The target is a Flavobacteriales enzyme of the catechol 2,3-dioxygenase-like lactoylglutathione lyase family. The site in question is a stretch of beta sheet with aromatic, aliphatic and charged side chains, bordered by a short helix and a proline-containing loop.

Target sequence: MIKFKYVILYVEDVELSMNFYKNTFGSEIKFITPEKDYGELLTGETSLSFASVSLANSNIKKGFLTAKKEDKPFGIELGFATDDVEALVEKALKNGSVLYEDIAVKPWGQKTAYIKDPSNYLVEICTEMQ

The starting design was this 90-residue minibinder: SIPVDEDEVREKFRAAYAAAKDEDEAYLLVKKAIAEVTGMPEPSNFEMTQTIYENAFLVFKIIDNGGKGPISAEQAIEKSANDFIRALRQ

Modelled complex:
């Protein structure tokens, strides 16, 4: 049997990243290990998880690219839907994210914006179809 | 796979949980127990990290609920050891 167990973001500071999602999007923290090198948000059957770059390096001998402030974000994104894109973007910026694509209104009325989270991962904040 | 004495695994895991005051300490002590039994560095791969922590959490959730749960704390400790024994058989 195949299970989709987790999506793991490699970050410098696991607590910082997880607290951003808790404080901005209301995500519940399932746990953070006592070494602070791995943690999971409570996101159903597949965990949205965070691992320190140090822990990830111990597992990935061939290495990987890290998400850096000065670089373009990786070609992945997390999406969060809300009724009030402006308010959530403002909250995300106050909590340590950086605006990447400003709020745009689609021809059909939908709003969308993109931020980089505190670990430089791309996050979309949008309305659903009205 | 590493040849490991299953009775020693169970004894080391029971001792780790008995010494722990909470799930964080149990998680740390179980990783040490695995290193002792295998003669290898403490496990750090993500699947074992998740499973070891979840098993420790279950044990202490049962203890904190006065021993009430779908299984006993002793059964949860044995499950923790059996998960590790099964993981060695990849």
């Amino acid at each position: 049997m195949i299970k989709f167990k987790y999506v793991i973001l490699y970050v410098e500071d696991v607590e910082l990243s997880m607290n951003f999602y808790k404080n901005t999007f209301g995500s519940e923290i399932k746990f953070i290990t006592p070494e602070k090198d791995y943690g999971e948000l409570l996101t159903g059957e597949t965990s949205l998880s965070f691992a320190s770059v140090s822990l990830a390096n111990s597992n990935i001998k061939k290495g990987f690219l890290t998400a850096k402030k000065e670089d373009k974000p990786f070609g992945i994104e997390l999406g969060f839907a809300t009724d009030d894109v402006e308010a959530l973007v403002e909250k995300a910026l106050k909590n340590g994210s950086v605006l990447y694509e400003d709020i745009a209104v689609k021809p059909w009325g939908q709003k969308t914006a993109y931020i980089k989270d505190p670990s430089n991962y791309l996050v979309e904040i949008c309305t659903e179809m009205q | 796979s590493i040849p490991v004495d299953e009775d020693e695994v169970r004894e080391k895991f029971r001792a780790a949980y008995a010494a722990a005051k909470d799930e964080d300490e149990a998680y740390l002590l179980v990783k040490k127990a695995i290193a002792e039994v295998t003669g290898m560095p403490e496990p750090s791969n993500f699947e074992m990290t998740q499973t070891i922590y979840e098993n420790a959490f279950l044990v202490f959730k049962i203890i904190d609920n006065g021993g009430k749960g779908p299984i006993s704390a002793e059964q949860a400790i044995e499950k923790s050891a059996n998960d590790f024994i099964r993981a060695l058989r990849q």

All structures and outcomes here were predicted computationally, and none has been tested in the lab.

In the starting model, the binder's third helix lay across the sheet and placed Phe46 among target Ile8, Tyr10, Tyr38, Ala51, Leu55 and Ala56. The binder loop just before that helix hydrogen-bonded to target Ser58 and Asn59, while the binder's second helix met the target loop of Thr33, Pro34 and Glu35. Mutations always refer to the binder, and each round was built on, and compared with, the best design so far.

Round 1 was p.Tyr53Met, in the third helix, where the tyrosine rested against target Phe31, Thr33 and Pro34. Computed binding hardly moved, and the starting design stayed. Methionine reached only Phe31, and binder Asn45 lost its backbone hydrogen bond while binder Glu54 gained packing against target Lys30. The ring's contacts with the target loop seemed dispensable.

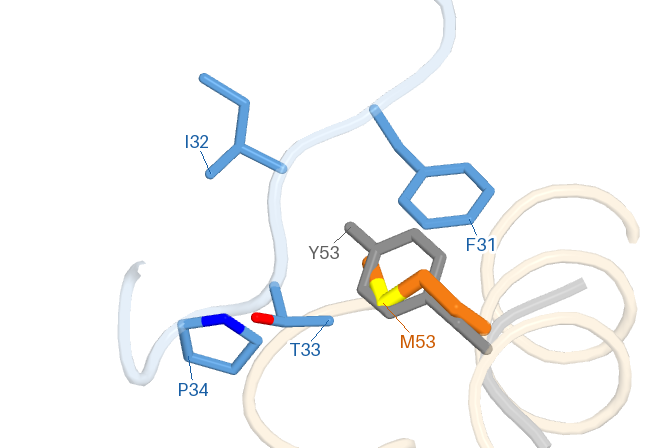
The p.Tyr53Met site, with the old side chain in gray, the new one in orange, and target Phe31, Ile32, Thr33 and Pro34 in blue. Each close-up shows one of several predicted models, with close polar atoms joined by dashes; the discussion ignores those that don't recur across predictions.

Round 2, p.Tyr27Lys + p.Tyr53Leu, replaced both tyrosines touching target Thr33 and Pro34; binder Tyr27, in the second helix, also met target Glu35. The pair underperformed badly in silico. The binder could no longer be placed reliably on the target. Since position 53 tolerated methionine, losing the Tyr27 ring is a plausible cause, but neither mutation was tested alone.

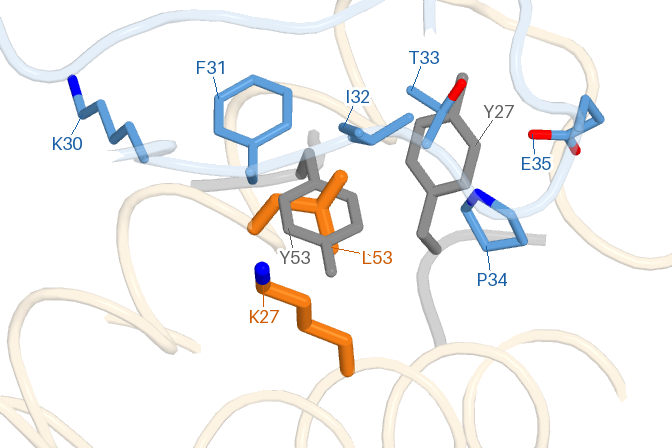
Mutations p.Tyr27Lys + p.Tyr53Leu beside the target stretch from Lys30 to Glu35.

Round 3 combined p.Leu28His + p.Tyr53Val, changing a second-helix leucine that lay against target Pro34 and Glu35 along with the tyrosine next to target Phe31. This variant came out far behind in the prediction, with no dependable bound structure. Histidine may have been too polar for the proline contact, or valine, a weak helix former, may have unsettled the third helix.

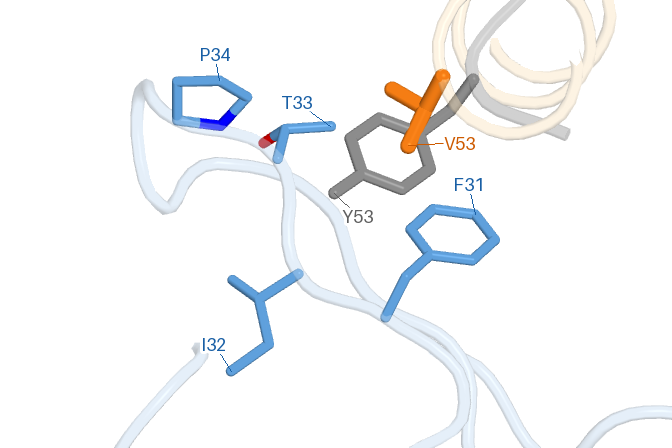
Mutation p.Tyr53Val with target Phe31, Ile32, Thr33 and Pro34.

Round 4 made p.Leu28Arg alone, at the same contact with target Pro34 and Glu35. Computed binding went down sharply, and the model gave no trustworthy complex. Although arginine might have paired with the glutamate, the result suggests that compact, nonpolar packing against the loop mattered more.

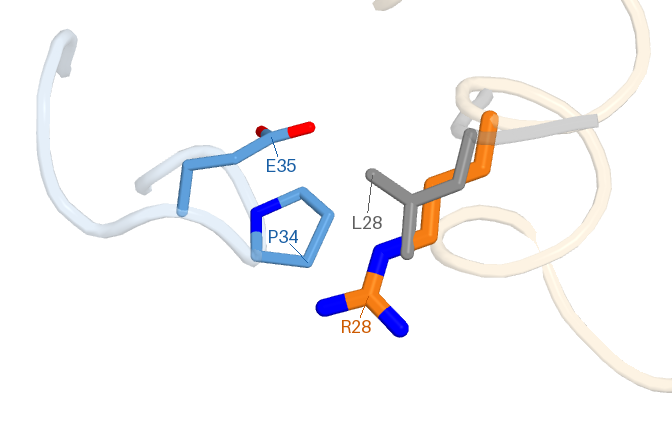
Mutation p.Leu28Arg next to target Pro34 and Glu35.

In round 5, p.Asn45Tyr + p.Gln50Tyr, the original loop asparagine had a backbone hydrogen bond to target Asn59. The glutamine, in the third helix, hydrogen-bonded to target Lys5 and Glu40 and touched Tyr6. The variant fell far behind in the prediction, and its placement was uncertain. Either new ring could have crowded the interface.

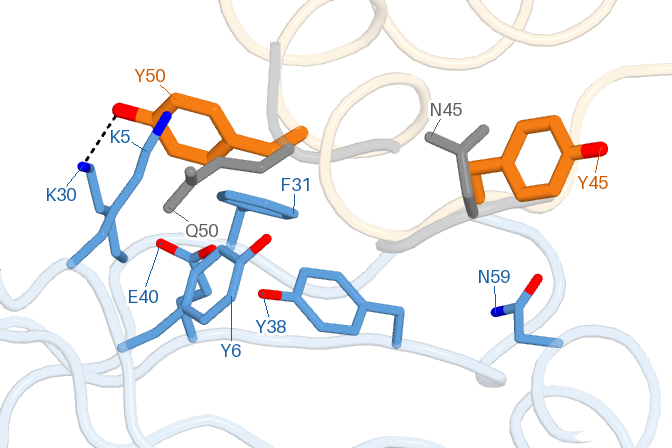
Mutations p.Asn45Tyr + p.Gln50Tyr among target residues including Lys5, Tyr6, Glu40 and Asn59.

Round 6, p.Glu47Ser + p.Gln50Arg, changed that glutamine again, together with a third-helix glutamate salt-bridged to target Lys5. The outcome was about level, so neither was kept. Serine only grazed target Tyr6. Arginine formed a salt bridge with target Glu40, hydrogen-bonded to the target's own Ser47 and lay against its Tyr6 and Tyr38, but also approached target Lys5 and Lys30. Repulsion and the lost bridge may have cancelled the gains.

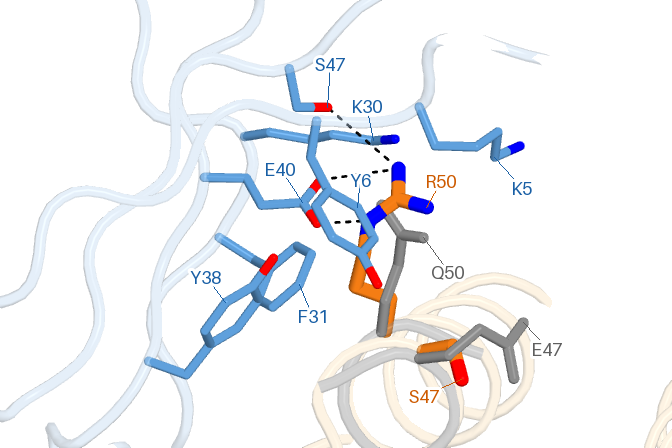
Mutations p.Glu47Ser + p.Gln50Arg with target residues including Lys5, Tyr6, Lys30, Glu40 and Ser47.

Round 7 was p.Thr49Ser, at a third-helix threonine that leaned on target Tyr38. Computed binding dropped steeply, leaving no reliable bound arrangement. Serine keeps the hydroxyl and lacks only a methyl group, so this position probably needed nonpolar surface.

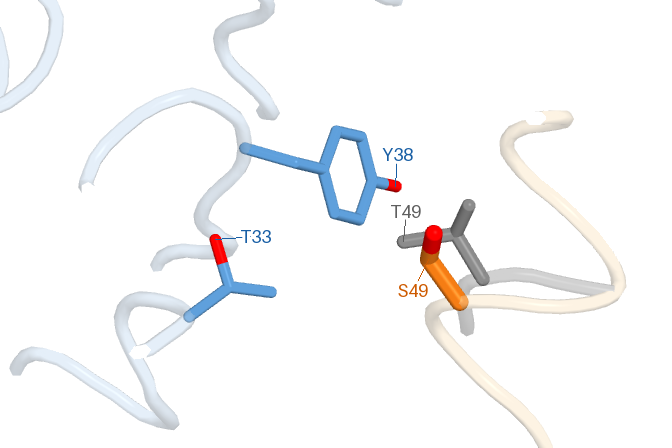
Mutation p.Thr49Ser near target Thr33 and Tyr38.

Round 8, p.Tyr53Ala, removed the ring lying against target Phe31, Thr33 and Pro34. It performed about the same in silico and was not carried forward. Alanine still touched Phe31, and contacts shifted elsewhere: binder Tyr27 gained a hydrogen bond to target Glu35, for example, while binder Ser44 lost its bonding to target Asn59. Position 53 apparently did not require a large side chain.

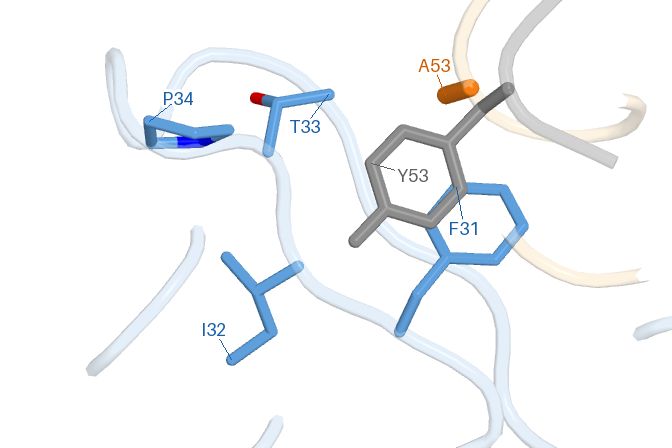
Mutation p.Tyr53Ala facing target Phe31, Ile32, Thr33 and Pro34.

Round 9 paired p.Lys31Tyr + p.Asn45His. The second-helix lysine had formed a salt bridge with target Glu35, and the asparagine had its backbone bond to target Asn59. The pair underperformed by a wide margin in silico and yielded no credible complex. Losing the bridge or putting a ring in the binder loop could each account for that.

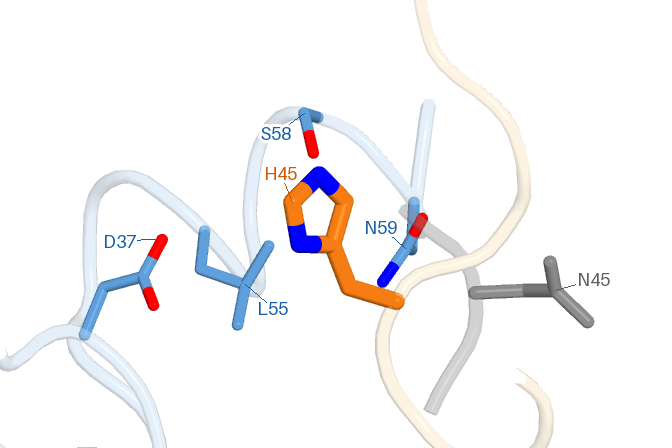
Mutation p.Asn45His with target Asp37, Leu55, Ser58 and Asn59.

Round 10, p.Gln50Trp + p.Tyr53Ile, replaced the glutamine bonded to target Lys5 and Glu40 and the tyrosine beside target Phe31. Computed binding went far down, and the starting design remained the best so far. The placement was too uncertain to read contacts from, though tryptophan may have been too bulky, or beta-branched isoleucine awkward in the helix.

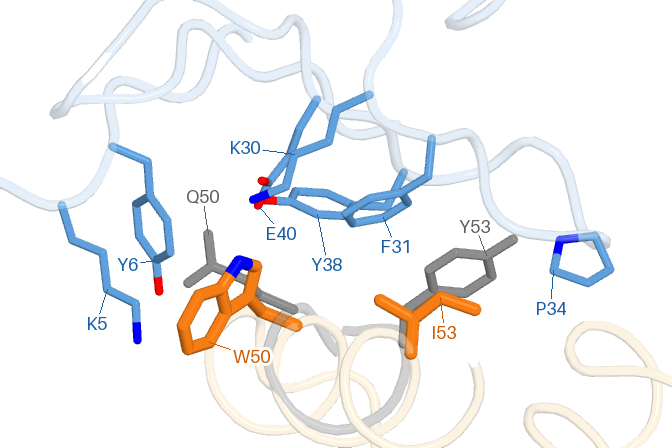
Mutations p.Gln50Trp + p.Tyr53Ile among target residues including Lys5, Phe31, Pro34 and Glu40.

Round 11 was p.Glu47Phe, at the salt bridge to target Lys5. The prediction was essentially a tie, and the glutamate stayed. Phenylalanine made a backbone hydrogen bond to target Tyr6 in place of the bridge. Together with round 6, this suggested that the charge pair was optional.

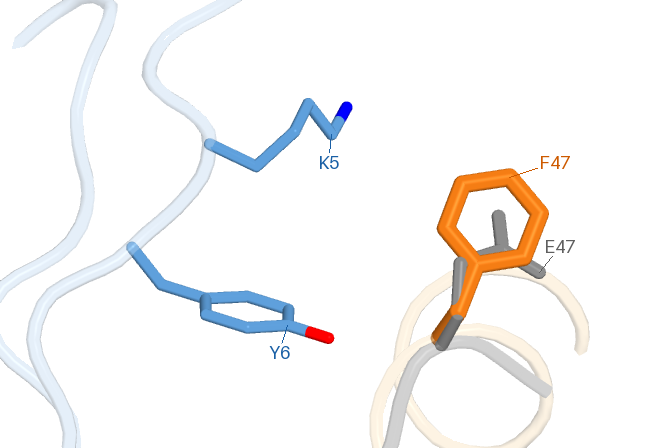
Mutation p.Glu47Phe beside target Lys5 and Tyr6.

Round 12, p.Asn45Gly + p.Gln50Ala, changed the asparagine bonded to target Asn59 and the glutamine bonded to target Lys5 and Glu40. It came out ahead in the prediction and became the best design so far. Glycine kept the backbone bond, while alanine only brushed target Phe31, Tyr38 and Glu40, so the contacts alone do not explain the gain. Glycine may have eased the loop's turn, or alanine may have let the helix settle more comfortably.

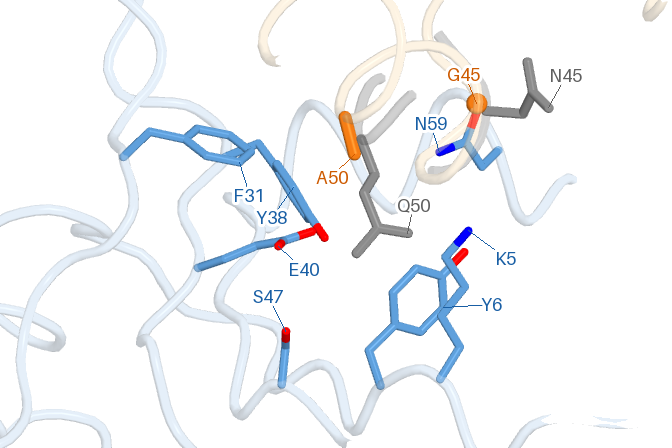
Mutations p.Asn45Gly + p.Gln50Ala with target residues including Phe31, Tyr38, Glu40 and Asn59.

Round 13 added p.Phe57Met, farther along the third helix, where phenylalanine had no consistent contact with the target. Computed binding went up, and the mutation was carried forward. Methionine settled against target Phe31, perhaps because a flexible chain could reach a surface that the rigid ring could not.

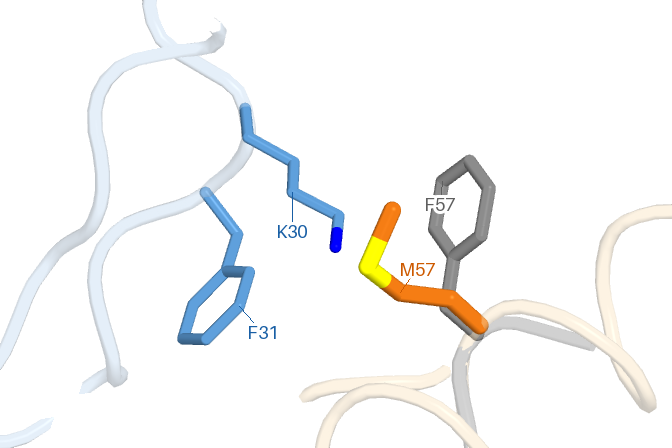
Mutation p.Phe57Met near target Lys30 and Phe31.

Round 14 was p.Tyr27Phe + p.Ala50Phe. At this stage the tyrosine lay against target Thr33 and Pro34, and the alanine skimmed target Phe31, Tyr38 and Glu40. The variant underperformed heavily in silico and was dropped. Binder Phe27 preserved the loop contacts and Phe50 pressed against target Lys5, Phe31 and Glu40, but binder Phe46 lost touch with target Asn59. Bulk at position 50 is the likelier cause, in line with rounds 5 and 10, although no aromatic residue was tested there alone.

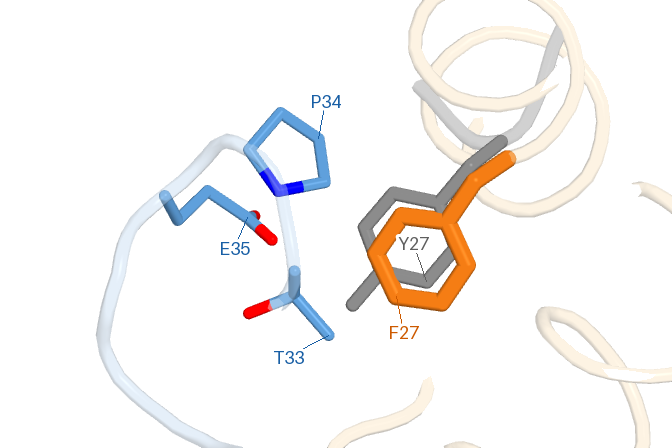
Mutation p.Tyr27Phe against target Thr33, Pro34 and Glu35.

Round 15, p.Asp24Ile + p.Lys31His, altered the second helix where aspartate touched target Pro34 and lysine paired with target Glu35. Computed binding fell a long way, with no convincing bound structure, and neither mutation was kept. Histidine is mostly uncharged at neutral pH, so a lost salt bridge would fit both this result and round 9, though the isoleucine may have contributed.

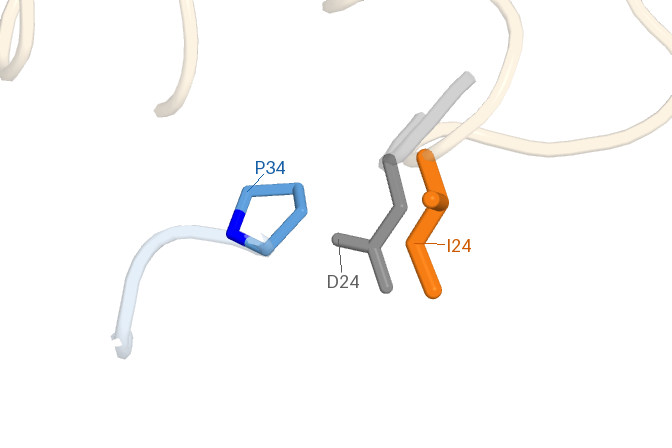
Mutation p.Asp24Ile beside target Pro34.

Round 16 made p.Phe46Ser, at the ring surrounded by target Tyr6, Ile8, Tyr10, Tyr38, Ala51, Leu55, Ala56 and Asn59. In the prediction it came out far behind, so phenylalanine stayed. Serine reached only target Tyr6 and Tyr38, presumably leaving a largely hydrophobic pocket unfilled.

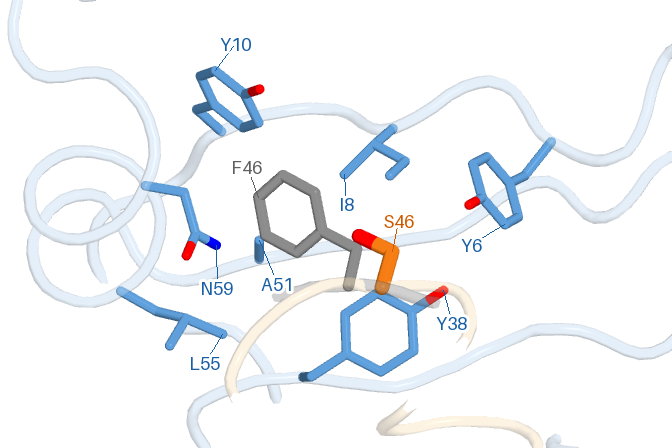
Mutation p.Phe46Ser amid target Tyr6, Ile8, Tyr10, Tyr38, Ala51, Leu55 and Asn59.

Round 17 combined p.Ser44Thr + p.Thr49Leu. The loop serine had hydrogen-bonded to target Ser58 and Asn59, and the threonine had rested on target Tyr38. The pair outperformed the best design so far in silico and was kept. Binder Thr44 retained hydrogen bonding to target Asn59 and packed against Leu55 and Ser58, while binder Leu49 met target Leu55 instead of Tyr38. Binder Phe46 lost its contact with target Asn59 here too, so that contact seemed inessential. More nonpolar cover on the target helix probably helped, though the credit cannot be divided between the mutations.

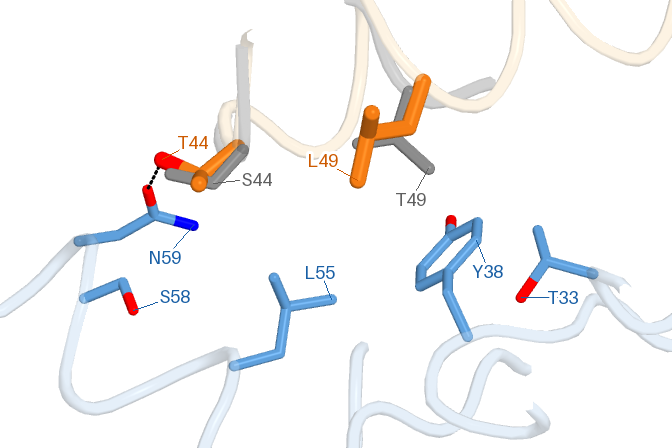
Mutations p.Ser44Thr + p.Thr49Leu with target Thr33, Tyr38, Leu55, Ser58 and Asn59.

The best design overall carried p.Ser44Thr + p.Asn45Gly + p.Thr49Leu + p.Gln50Ala + p.Phe57Met. It came out far ahead of the start in the prediction, with a confidently modelled interface.

Final sequence: SIPVDEDEVREKFRAAYAAAKDEDEAYLLVKKAIAEVTGMPEPTGFEMLATIYENAMLVFKIIDNGGKGPISAEQAIEKSANDFIRALRQ

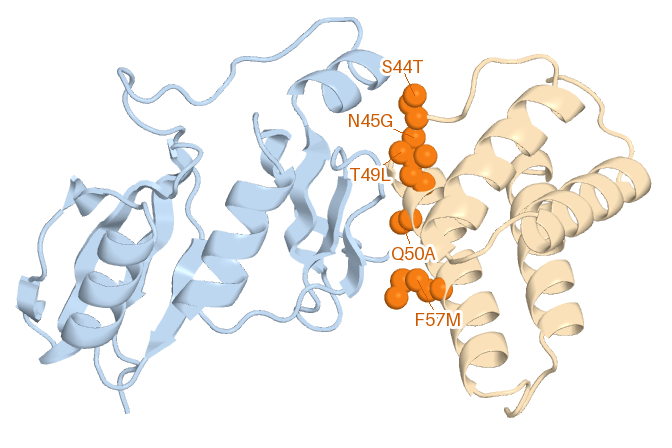
The whole final complex, with the target in pale blue, the binder in pale orange and the side chains that differ from the start as orange spheres.

For this target, the predictions favored a hydrophobic anchor, binder Phe46, in the pocket between the target's sheet and helix. They also favored nonpolar surface at binder position 49 and leucine at 28 against target Pro34. Serine at 46 or 49 and arginine at 28 were each very costly alone. Methionine was preferred to phenylalanine at binder position 57, next to target Phe31.

On the weaker evidence of paired mutations, the predictions favored binder Thr44 and Gly45 bonding to target Asn59, binder Leu49 against target Leu55, and a small residue at position 50. They also supported keeping binder Asp24, a ring at 27 and the Lys31 salt bridge along the target loop. Binder positions 47 and 53 were more forgiving, although leucine, valine and isoleucine at 53 appeared only in pairs that fared very poorly. Rings at binder positions 45 and 50 looked best avoided, since every variant carrying one lost heavily in computed binding.